Interviewer: The starting design is a nanobody with this sequence: QVQLVESGGGLVQPGGSLRLSCAASGFTAGIAVMAWFRQAPGKEREGVSWLYIPSGFTTYVDSVKDRFTISRHNANNTVYLQMNMLKPEDTAIYYCAAARGRRSLGSTESYDYWGQGTQVTVSS

Its target is a Microbacterium transcriptional regulator with an XRE-family HTH domain, or possibly one domain of that protein: MILVRHEIGEVLRDFRQQKGRTLRQVAGRASVALGYLSEVERGQKEASSEILASVAEALEVPISIIMREVSDRLSVLEGMPTFPDVVPDDLVALDAELAESELSLH

This is the structural model for those sequences.
């Protein structure tokens, strides 16, 4: 079963760890209990909108970016493709290679 | 398959600047993050900066925040790390990395592609 709180928790933990911060540092800055933040990161509790805002501010990461990352993770779990905003150059090269292969008889 | 080639390392005095480049070739759809890691002598390789795709969001380890800037040039598939106000503790081999996954992006094990590294030395 896909649980949104698990993905939210993992995204928060990943940003915290990338910045090199401890649970204690973020919990203190967000004015939340250390154990509560630990449970939120592990997906064992759902953060209220107010708690999420406080943690996001403490991490210096916009809530919109947190939600974007949650959405992208959910898309993978749901088996949906993530389309890039820009067509990669290798996709164009692949099309040229396929056309060339059809002309070259084996 | 993606190949990453770093350049721009060297010797610089404290307070100086360097710009590292990471040229990506063979780029394929599905790369979620381009990142810079570094490894100082006797230490584990640590994350420095991350560029998220496709959003363009950037983030940094606290020790380099406001001194380092990661950026991307779409036209030539190159990622840069502008390093300002360099300190002796920034001395390390800097690696460019790319990941297709989005989990545990501070961990080296999450990255599918690595460059060979470029040495940055800040004399004390």
């Amino acid at each position: 079963m896909i649980l949104v709180r698990h993905e939210i928790g993992e995204v928060l933990r990943d940003f915290r760890q990338q910045k090199g911060r401890t649970l204690r540092q973020v919990a203190g800055r967000a004015s939340v209990a250390l154990g509560y933040l630990s449970e939120v990161e592990r997906g064992q509790k759902e953060a209220s909108s107010e708690i999420l805002a406080s943690v996001a501010e403490a991490l210096e990461v916009p809530i919109s970016i947190i939600m974007r990352e949650v959405s992208d993770r959910l898309s993978v779990l749901e088996g949906m493709p993530t389309f890039p905003d820009v067509v990669p150059d290798d996709l164009v090269a692949l099309d040229a290679e396929l056309a060339e292969s059809e002309l070259s008889l084996h | 398959q993606v190949q990453l080639v770093e350049s721009g390392g060297g010797l610089v005095q404290p307070g100086g600047s360097l710009r590292l480049s990471c040229a990506a070739s063979g780029f394929t759809a599905g790369i979620a993050v381009m990142a810079w890691f570094r490894q100082a002598p006797g230490k584990e390789r640590e994350g420095v900066s991350w560029l998220y795709i496709p959003s363009g969001f950037t983030t940094y380890v606290d020790s380099v925040k406001d001194r380092f800037t990661i950026s991307r040039h779409n036209a030539n598939n190159t990622v840069y790390l502008q390093m300002n106000m360099l300190k002796p503790e920034d001395t390390a081999i800097y690696y460019c990395a790319a990941a297709r996954g989005r989990r545990s992006l501070g961990s080296t094990e999450s990255y599918d592609y690595w460059g060979q590294g470029t040495q940055v030395t800040v004399s004390s």

How does the nanobody sit?

Designer: All structures and binding effects here are computed, not measured. Numbering runs sequentially along each chain, with no antibody scheme. In CDR2, the binder's Trp50, Tyr52 and Phe57 cover a patch around target Phe15, Gln18 and Ile65. In CDR3, Arg102 and Arg103 reach acidic residues on the target's helices. Framework Asp62 and Lys65 form salt bridges with target Arg21 and Glu60, respectively. Each variant is made from, and compared with, the best design so far, called the template.

Interviewer: Binder Phe57 rests against target Phe15, Val61 and Ile65. Consider Phe57Leu. Does it raise, lower or preserve binding?

Designer: It lowers predicted binding sharply, and the variant has no reliable placement on the target. Leucine is still hydrophobic, so this patch probably needs the broad, flat surface of a ring.

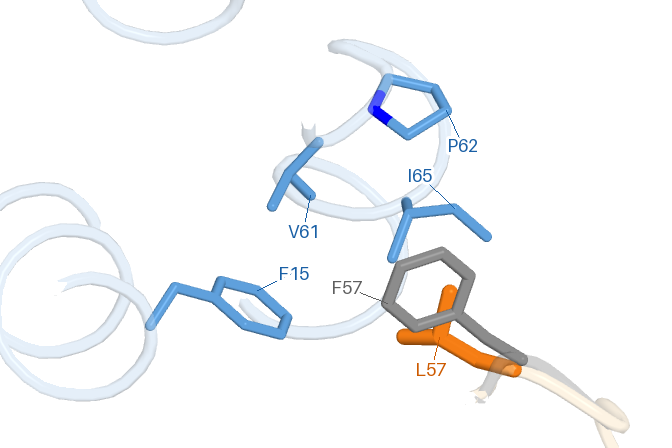
Phe57Leu laid onto the earlier pose, with the old side chain gray, the new one orange, and target Phe15, Val61, Pro62 and Ile65 blue. Only one of the repeated predictions is pictured each time, with dashes for its possible hydrogen bonds; the discussion ignores those that don't recur across predictions.

Interviewer: Binder Thr28, in CDR1, has no steady target contact, while Ser55, in CDR2, touches target Arg68. What does Thr28Ile + Ser55Ala do to the strength of the complex?

Designer: It is predicted to weaken it, and the pose becomes uncertain. Losing the serine hydroxyl at the interface may matter, but the effects of the two edits cannot be separated.

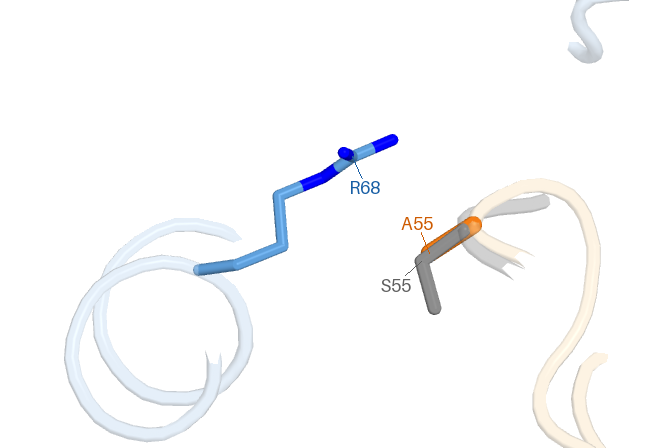
Ser55Ala laid onto the earlier pose, beside target Arg68.

Interviewer: Back at the binder ring touching target Phe15, Val61 and Ile65, would Phe57Tyr be a step backward?

Designer: No, it is a predicted step forward, and this variant becomes the template. Tyrosine still lies against target Phe15 and Ile65. It keeps the ring and adds a hydroxyl that may suit the patch's polar edge, though no new hydrogen bond appears to explain the gain.

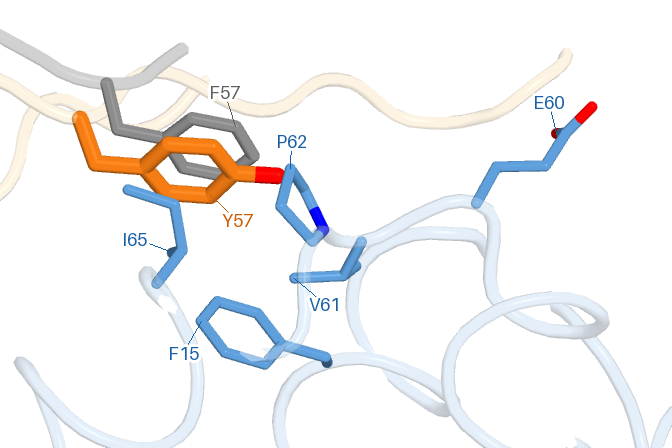
Phe57Tyr with target Phe15, Glu60, Val61, Pro62 and Ile65.

Interviewer: Binder Arg103 forms salt bridges with target Glu7 and Glu10, but lies near the target's positive Arg73. Might Arg103Glu bind more poorly?

Designer: Yes, poorer binding is expected. The pose shifts, Glu103 only grazes target Asp14 and Arg73, and binder Tyr57 picks up target Pro62. Losing the salt bridges probably costs more than relieving the repulsion saves.

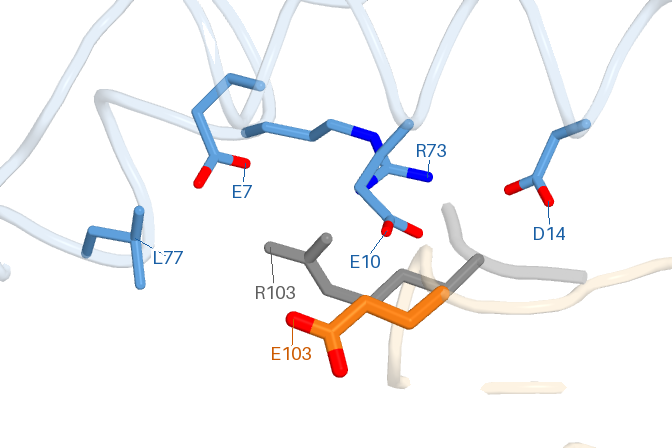
Arg103Glu with target Glu7, Glu10, Asp14 and Arg73.

Interviewer: Binder Tyr57 lies against target Phe15 and Ile65. Is Tyr57Arg expected to enhance or reduce affinity?

Designer: It is expected to reduce it greatly, and no dependable pose emerges. A flexible, charged side chain is probably a poor substitute for a ring on this hydrophobic surface.

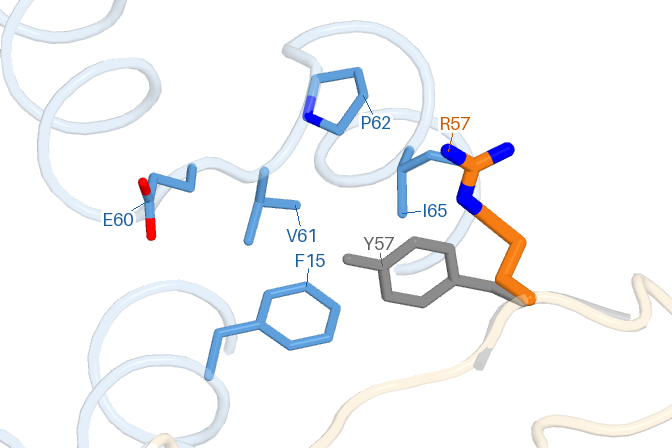
Tyr57Arg laid onto the earlier pose, near target Phe15, Glu60 and Ile65.

Interviewer: Binder Tyr52 contacts target Phe15 and Glu69 and hydrogen-bonds to Gln18. Can Tyr52Arg be regarded as beneficial?

Designer: No, it is predicted to be detrimental. Yet arginine keeps the Phe15 contact and Gln18 bond, and forms a salt bridge with Glu69. Binder Tyr57 also reaches target Pro62, and binder Thr59 hydrogen-bonds to Gln18. These contacts don't explain the loss; perhaps immobilizing arginine and stripping away its water costs too much.

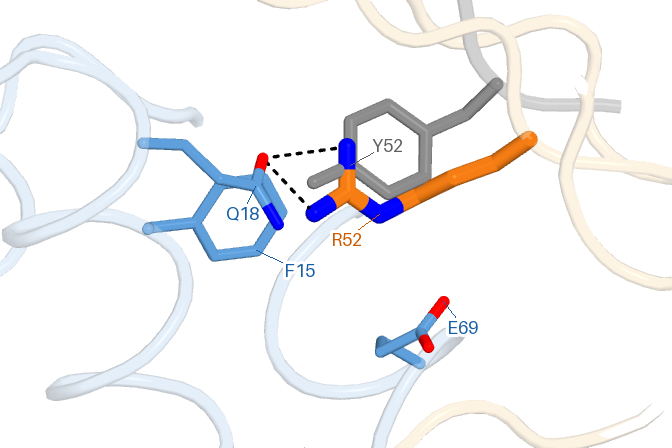
Tyr52Arg with target Phe15, Gln18 and Glu69.

Interviewer: Binder Arg102 lies along target Glu69, Asp72 and Arg73, with salt bridges to the acids and a backbone hydrogen bond to Arg73. Does Arg102Asp raise, lower or preserve binding?

Designer: It lowers computed binding severely, leaving the placement unresolved. Aspartate would put a negative charge beside the target's acids, probably turning attraction into repulsion.

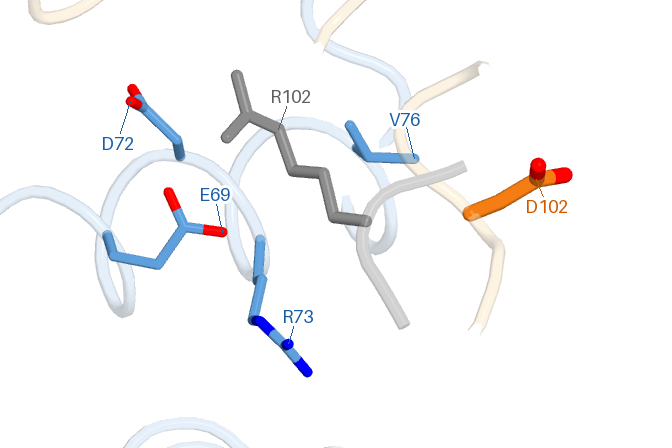
Arg102Asp laid onto the earlier pose, near target Glu69, Asp72 and Arg73.

Interviewer: Binder Leu105, in CDR3, only brushes target Asp14 and Gln18. What does Leu105His do to the complex?

Designer: It weakens it greatly in the prediction, with no trustworthy pose. Such light contacts don't account for that. Leucine may help hold CDR3 in shape in a way the more polar histidine cannot.

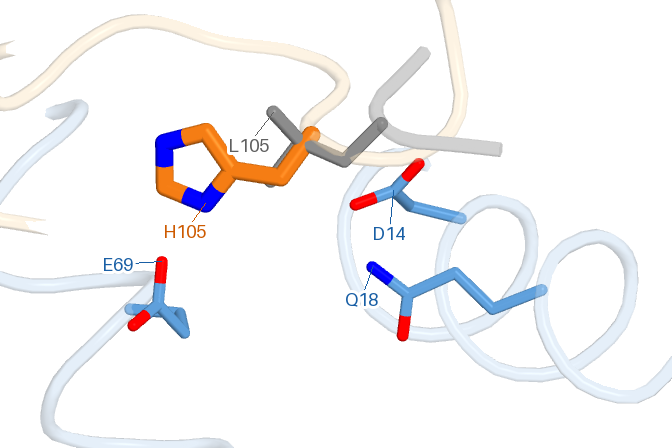
Leu105His with target Asp14, Gln18 and Glu69.

Interviewer: Next door, binder Gly106 hardly reaches target Gln18. Would Gly106Ala be a step backward?

Designer: No, it is a predicted step forward, and Ala106 joins Tyr57 in the template. Alanine settles against target Gln17 and Gln18, while binder Tyr57 gains contact with target Pro62, and binder Thr59 with target Phe15. The methyl group probably fills a small gap and may also steady the loop.

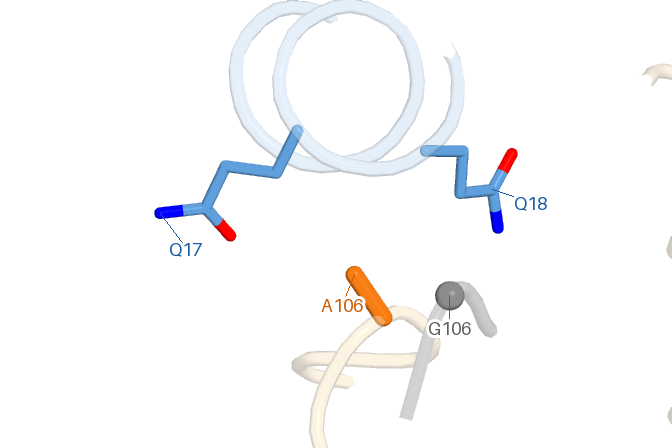
Gly106Ala with target Gln17 and Gln18.

Interviewer: Binder Tyr52 still touches target Phe15 and Glu69 and bonds to Gln18. Might Tyr52Glu bind more poorly?

Designer: Yes, far poorer binding is expected. Glutamate loses those contacts and sits near the similarly charged Glu69, which together probably explain the drop. Elsewhere, binder Thr59 trades target Phe15 for Lys19, binder Arg103 replaces Arg102 in packing against target Arg73, and binder Pro54 loses target Thr82.

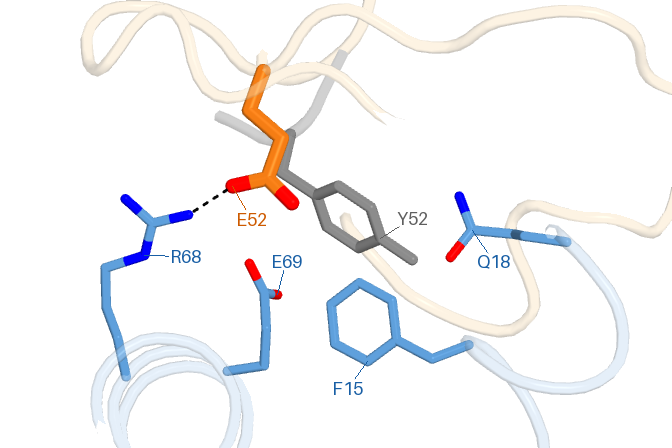
Tyr52Glu with target Phe15, Gln18, Arg68 and Glu69.

Interviewer: In this template, binder Tyr57 covers target Phe15, Val61, Pro62 and Ile65. Is Tyr57Thr expected to enhance or reduce affinity?

Designer: A large reduction is expected, and the binder finds no clear seat. Threonine is probably too short to span the patch. Like leucine and arginine, it lacks the ring this position seems to need.

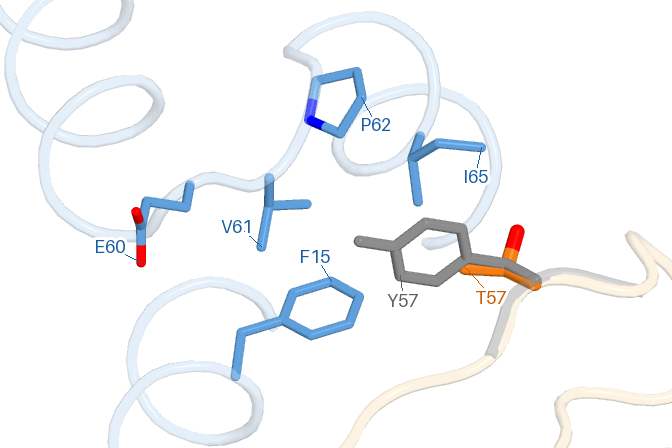
Tyr57Thr laid onto the earlier pose, near target Phe15, Val61, Pro62 and Ile65.

Interviewer: Binder Ile31, in CDR1, makes no consistent target contact, and binder Ser104, in CDR3, has a backbone hydrogen bond to target Asp14. Can Ile31Leu + Ser104Gly be regarded as beneficial?

Designer: Yes, it is predicted to be beneficial, and both edits enter the template. Leu31 still has no steady contact, and Gly104 keeps the bond. Binder Pro54 and Tyr57 lose their packing against target Thr82 and Pro62, respectively. The contacts don't explain the gain, and neither edit can be credited alone.

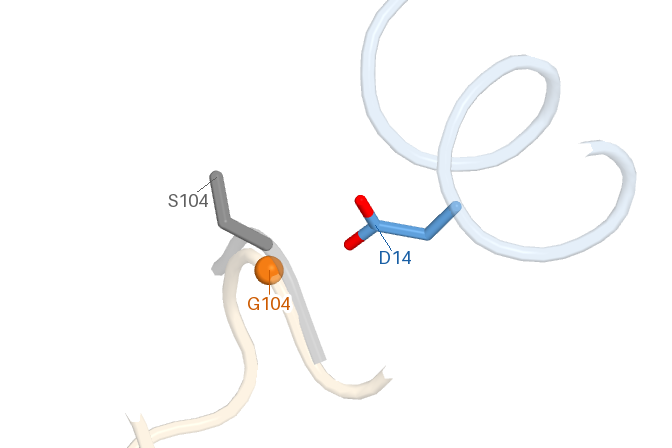
Ser104Gly with target Asp14.

Interviewer: Binder Tyr52 now rests on target Phe15, Gln18 and Glu69, keeping its hydrogen bond. Consider Tyr52Val. Does binding rise, fall or hold?

Designer: Predicted binding falls steeply, with no convincing pose. Valine has neither the reach nor the hydroxyl of tyrosine, so it probably cannot both cover Phe15 and engage Gln18.

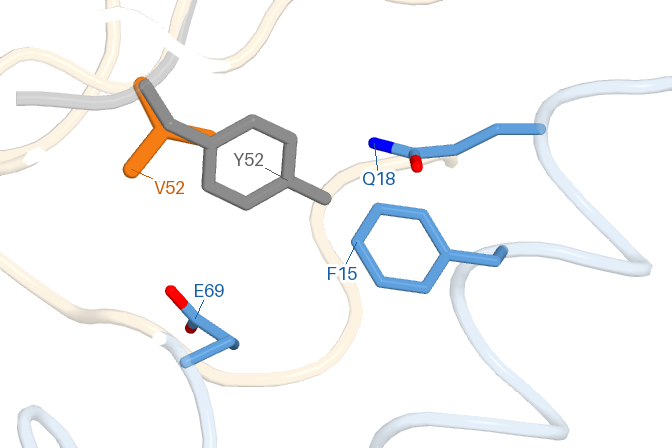
Tyr52Val laid onto the earlier pose, near target Phe15, Gln18 and Glu69.

Interviewer: Binder Thr59, in CDR2, leans on target Gln18. What does Thr59Met do to the strength of the complex?

Designer: The modelled complex is much weaker, and its arrangement is uncertain. The longer methionine may crowd a spot where a compact, polar side chain fits.

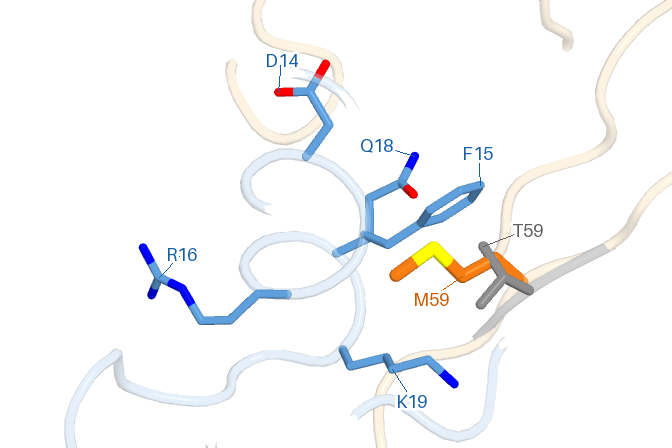
Thr59Met laid onto the earlier pose, near target Phe15, Gln18 and Lys19.

Interviewer: Binder Ser55 touches target Arg68. Would Ser55Thr be a step backward?

Designer: Yes, predicted binding worsens greatly. The pose shifts, Thr55 meets target Thr82 instead, and binder Thr59 loses target Gln18. The extra methyl group may not fit where serine sits, even though the hydroxyl is kept.

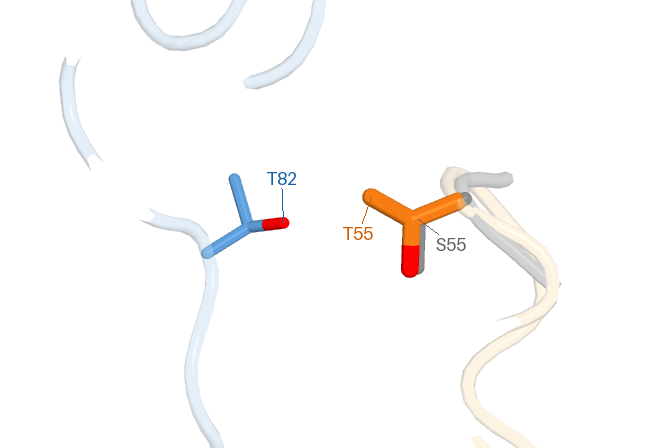
Ser55Thr beside target Thr82, with the old binder laid onto the new pose.

Interviewer: Binder Pro54, in CDR2, only skims target Arg68, Asp72, Phe83 and Asp85. Is Pro54Lys expected to enhance or reduce affinity?

Designer: It is expected to enhance it, and Lys54 enters the template. Lysine runs along target Asp72, Thr82, Phe83 and Pro84, forming a salt bridge with Asp72 and a hydrogen bond to the Phe83 backbone. Binder Arg103 also gains packing against target Arg73. Length and positive charge probably turn a loose edge into useful interface.

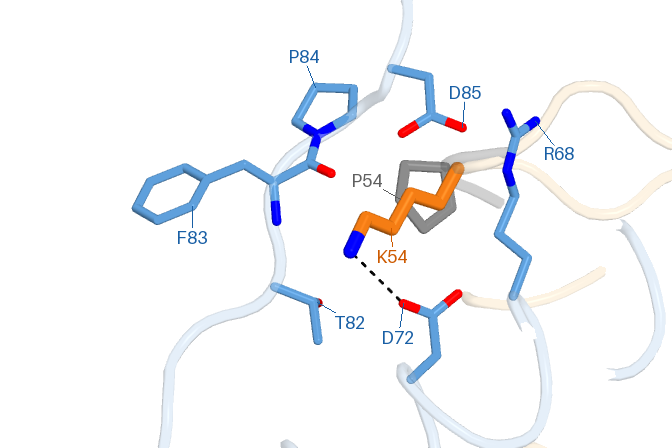
Pro54Lys with target Asp72, Thr82, Phe83, Pro84 and Asp85.

Interviewer: Given those contacts of binder Lys54 with target Asp72 and the loop around Phe83, can Lys54Arg be regarded as beneficial?

Designer: No, predicted binding is about the same, so the template keeps lysine. Arginine retains the Asp72 bridge and Phe83 bond and adds a bridge to target Asp85, but no longer rests on Pro84. Either long, positive side chain seems to serve.

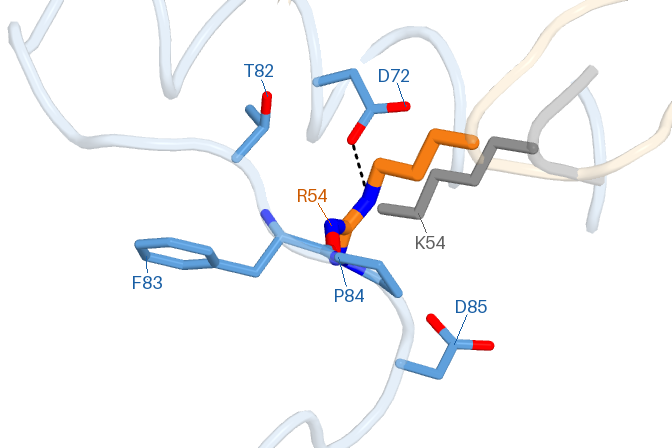
Lys54Arg with target Asp72, Thr82, Phe83, Pro84 and Asp85.

Interviewer: Binder Tyr52 engages target Phe15, Gln18 and Glu69, and binder Gly104 has its backbone bond to target Asp14. Might Tyr52Asn + Gly104Glu bind more poorly?

Designer: Yes, much poorer binding is expected, with no settled pose. Asparagine gives up the ring, and glutamate would bring negative charge near Asp14. Either edit or both could be responsible.

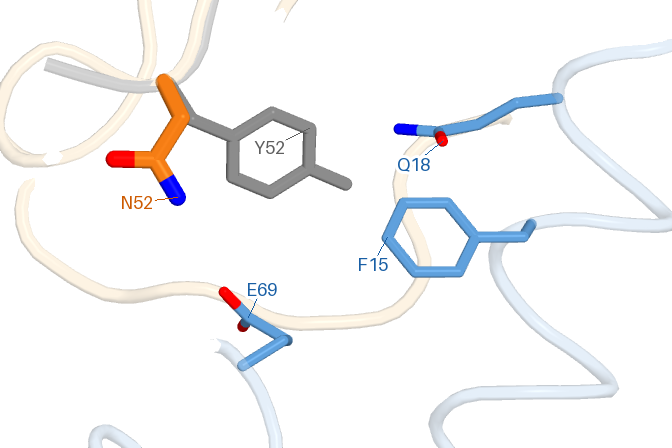
Tyr52Asn laid onto the earlier pose, near target Phe15, Gln18 and Glu69.

Interviewer: Which design comes out best overall?

Designer: The one carrying Ile31Leu + Pro54Lys + Phe57Tyr + Ser104Gly + Gly106Ala. It is predicted to bind far better than the start, and its interface is modelled with confidence. Its sequence is: QVQLVESGGGLVQPGGSLRLSCAASGFTAGLAVMAWFRQAPGKEREGVSWLYIKSGYTTYVDSVKDRFTISRHNANNTVYLQMNMLKPEDTAIYYCAAARGRRGLASTESYDYWGQGTQVTVSS

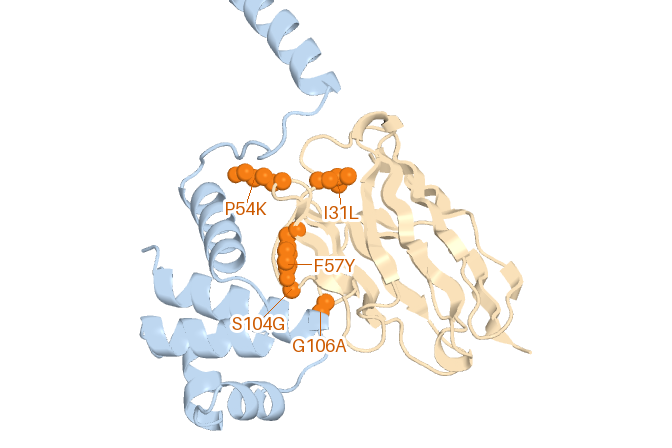
The whole final complex, with the target pale blue, the binder pale orange, and side chains that differ from the start as orange spheres.

Interviewer: What does this target want from a binder?

Designer: The predictions favor an aromatic center flanked by positive charges. Tyrosine is the preferred residue among those tried at binder positions 52 and 57. Both rings rest on target Phe15, with Tyr52 also bonding to target Gln18 and Tyr57 covering target Ile65. Long, positive binder side chains suit the surrounding acids: Arg102 for target Glu69 and Asp72, Arg103 for target Glu7 and Glu10, and lysine or arginine at 54 for target Asp72 and the Phe83 backbone.

They also favor compact residues at the binder's close approaches, namely Ser55, Thr59 and Ala106. Binder Leu31 and Gly104 are supported only as a pair. Binder Trp50, Asp62 and Lys65 keep their contacts in the final design, but no variant tests them.

The predictions argue against removing either tyrosine ring, putting acids at binder positions 52, 102 or 103, enlarging Ser55 or Thr59, or replacing Leu105 with histidine. An extra salt bridge does not by itself improve predicted binding, and a residue with little target contact is not necessarily free to change.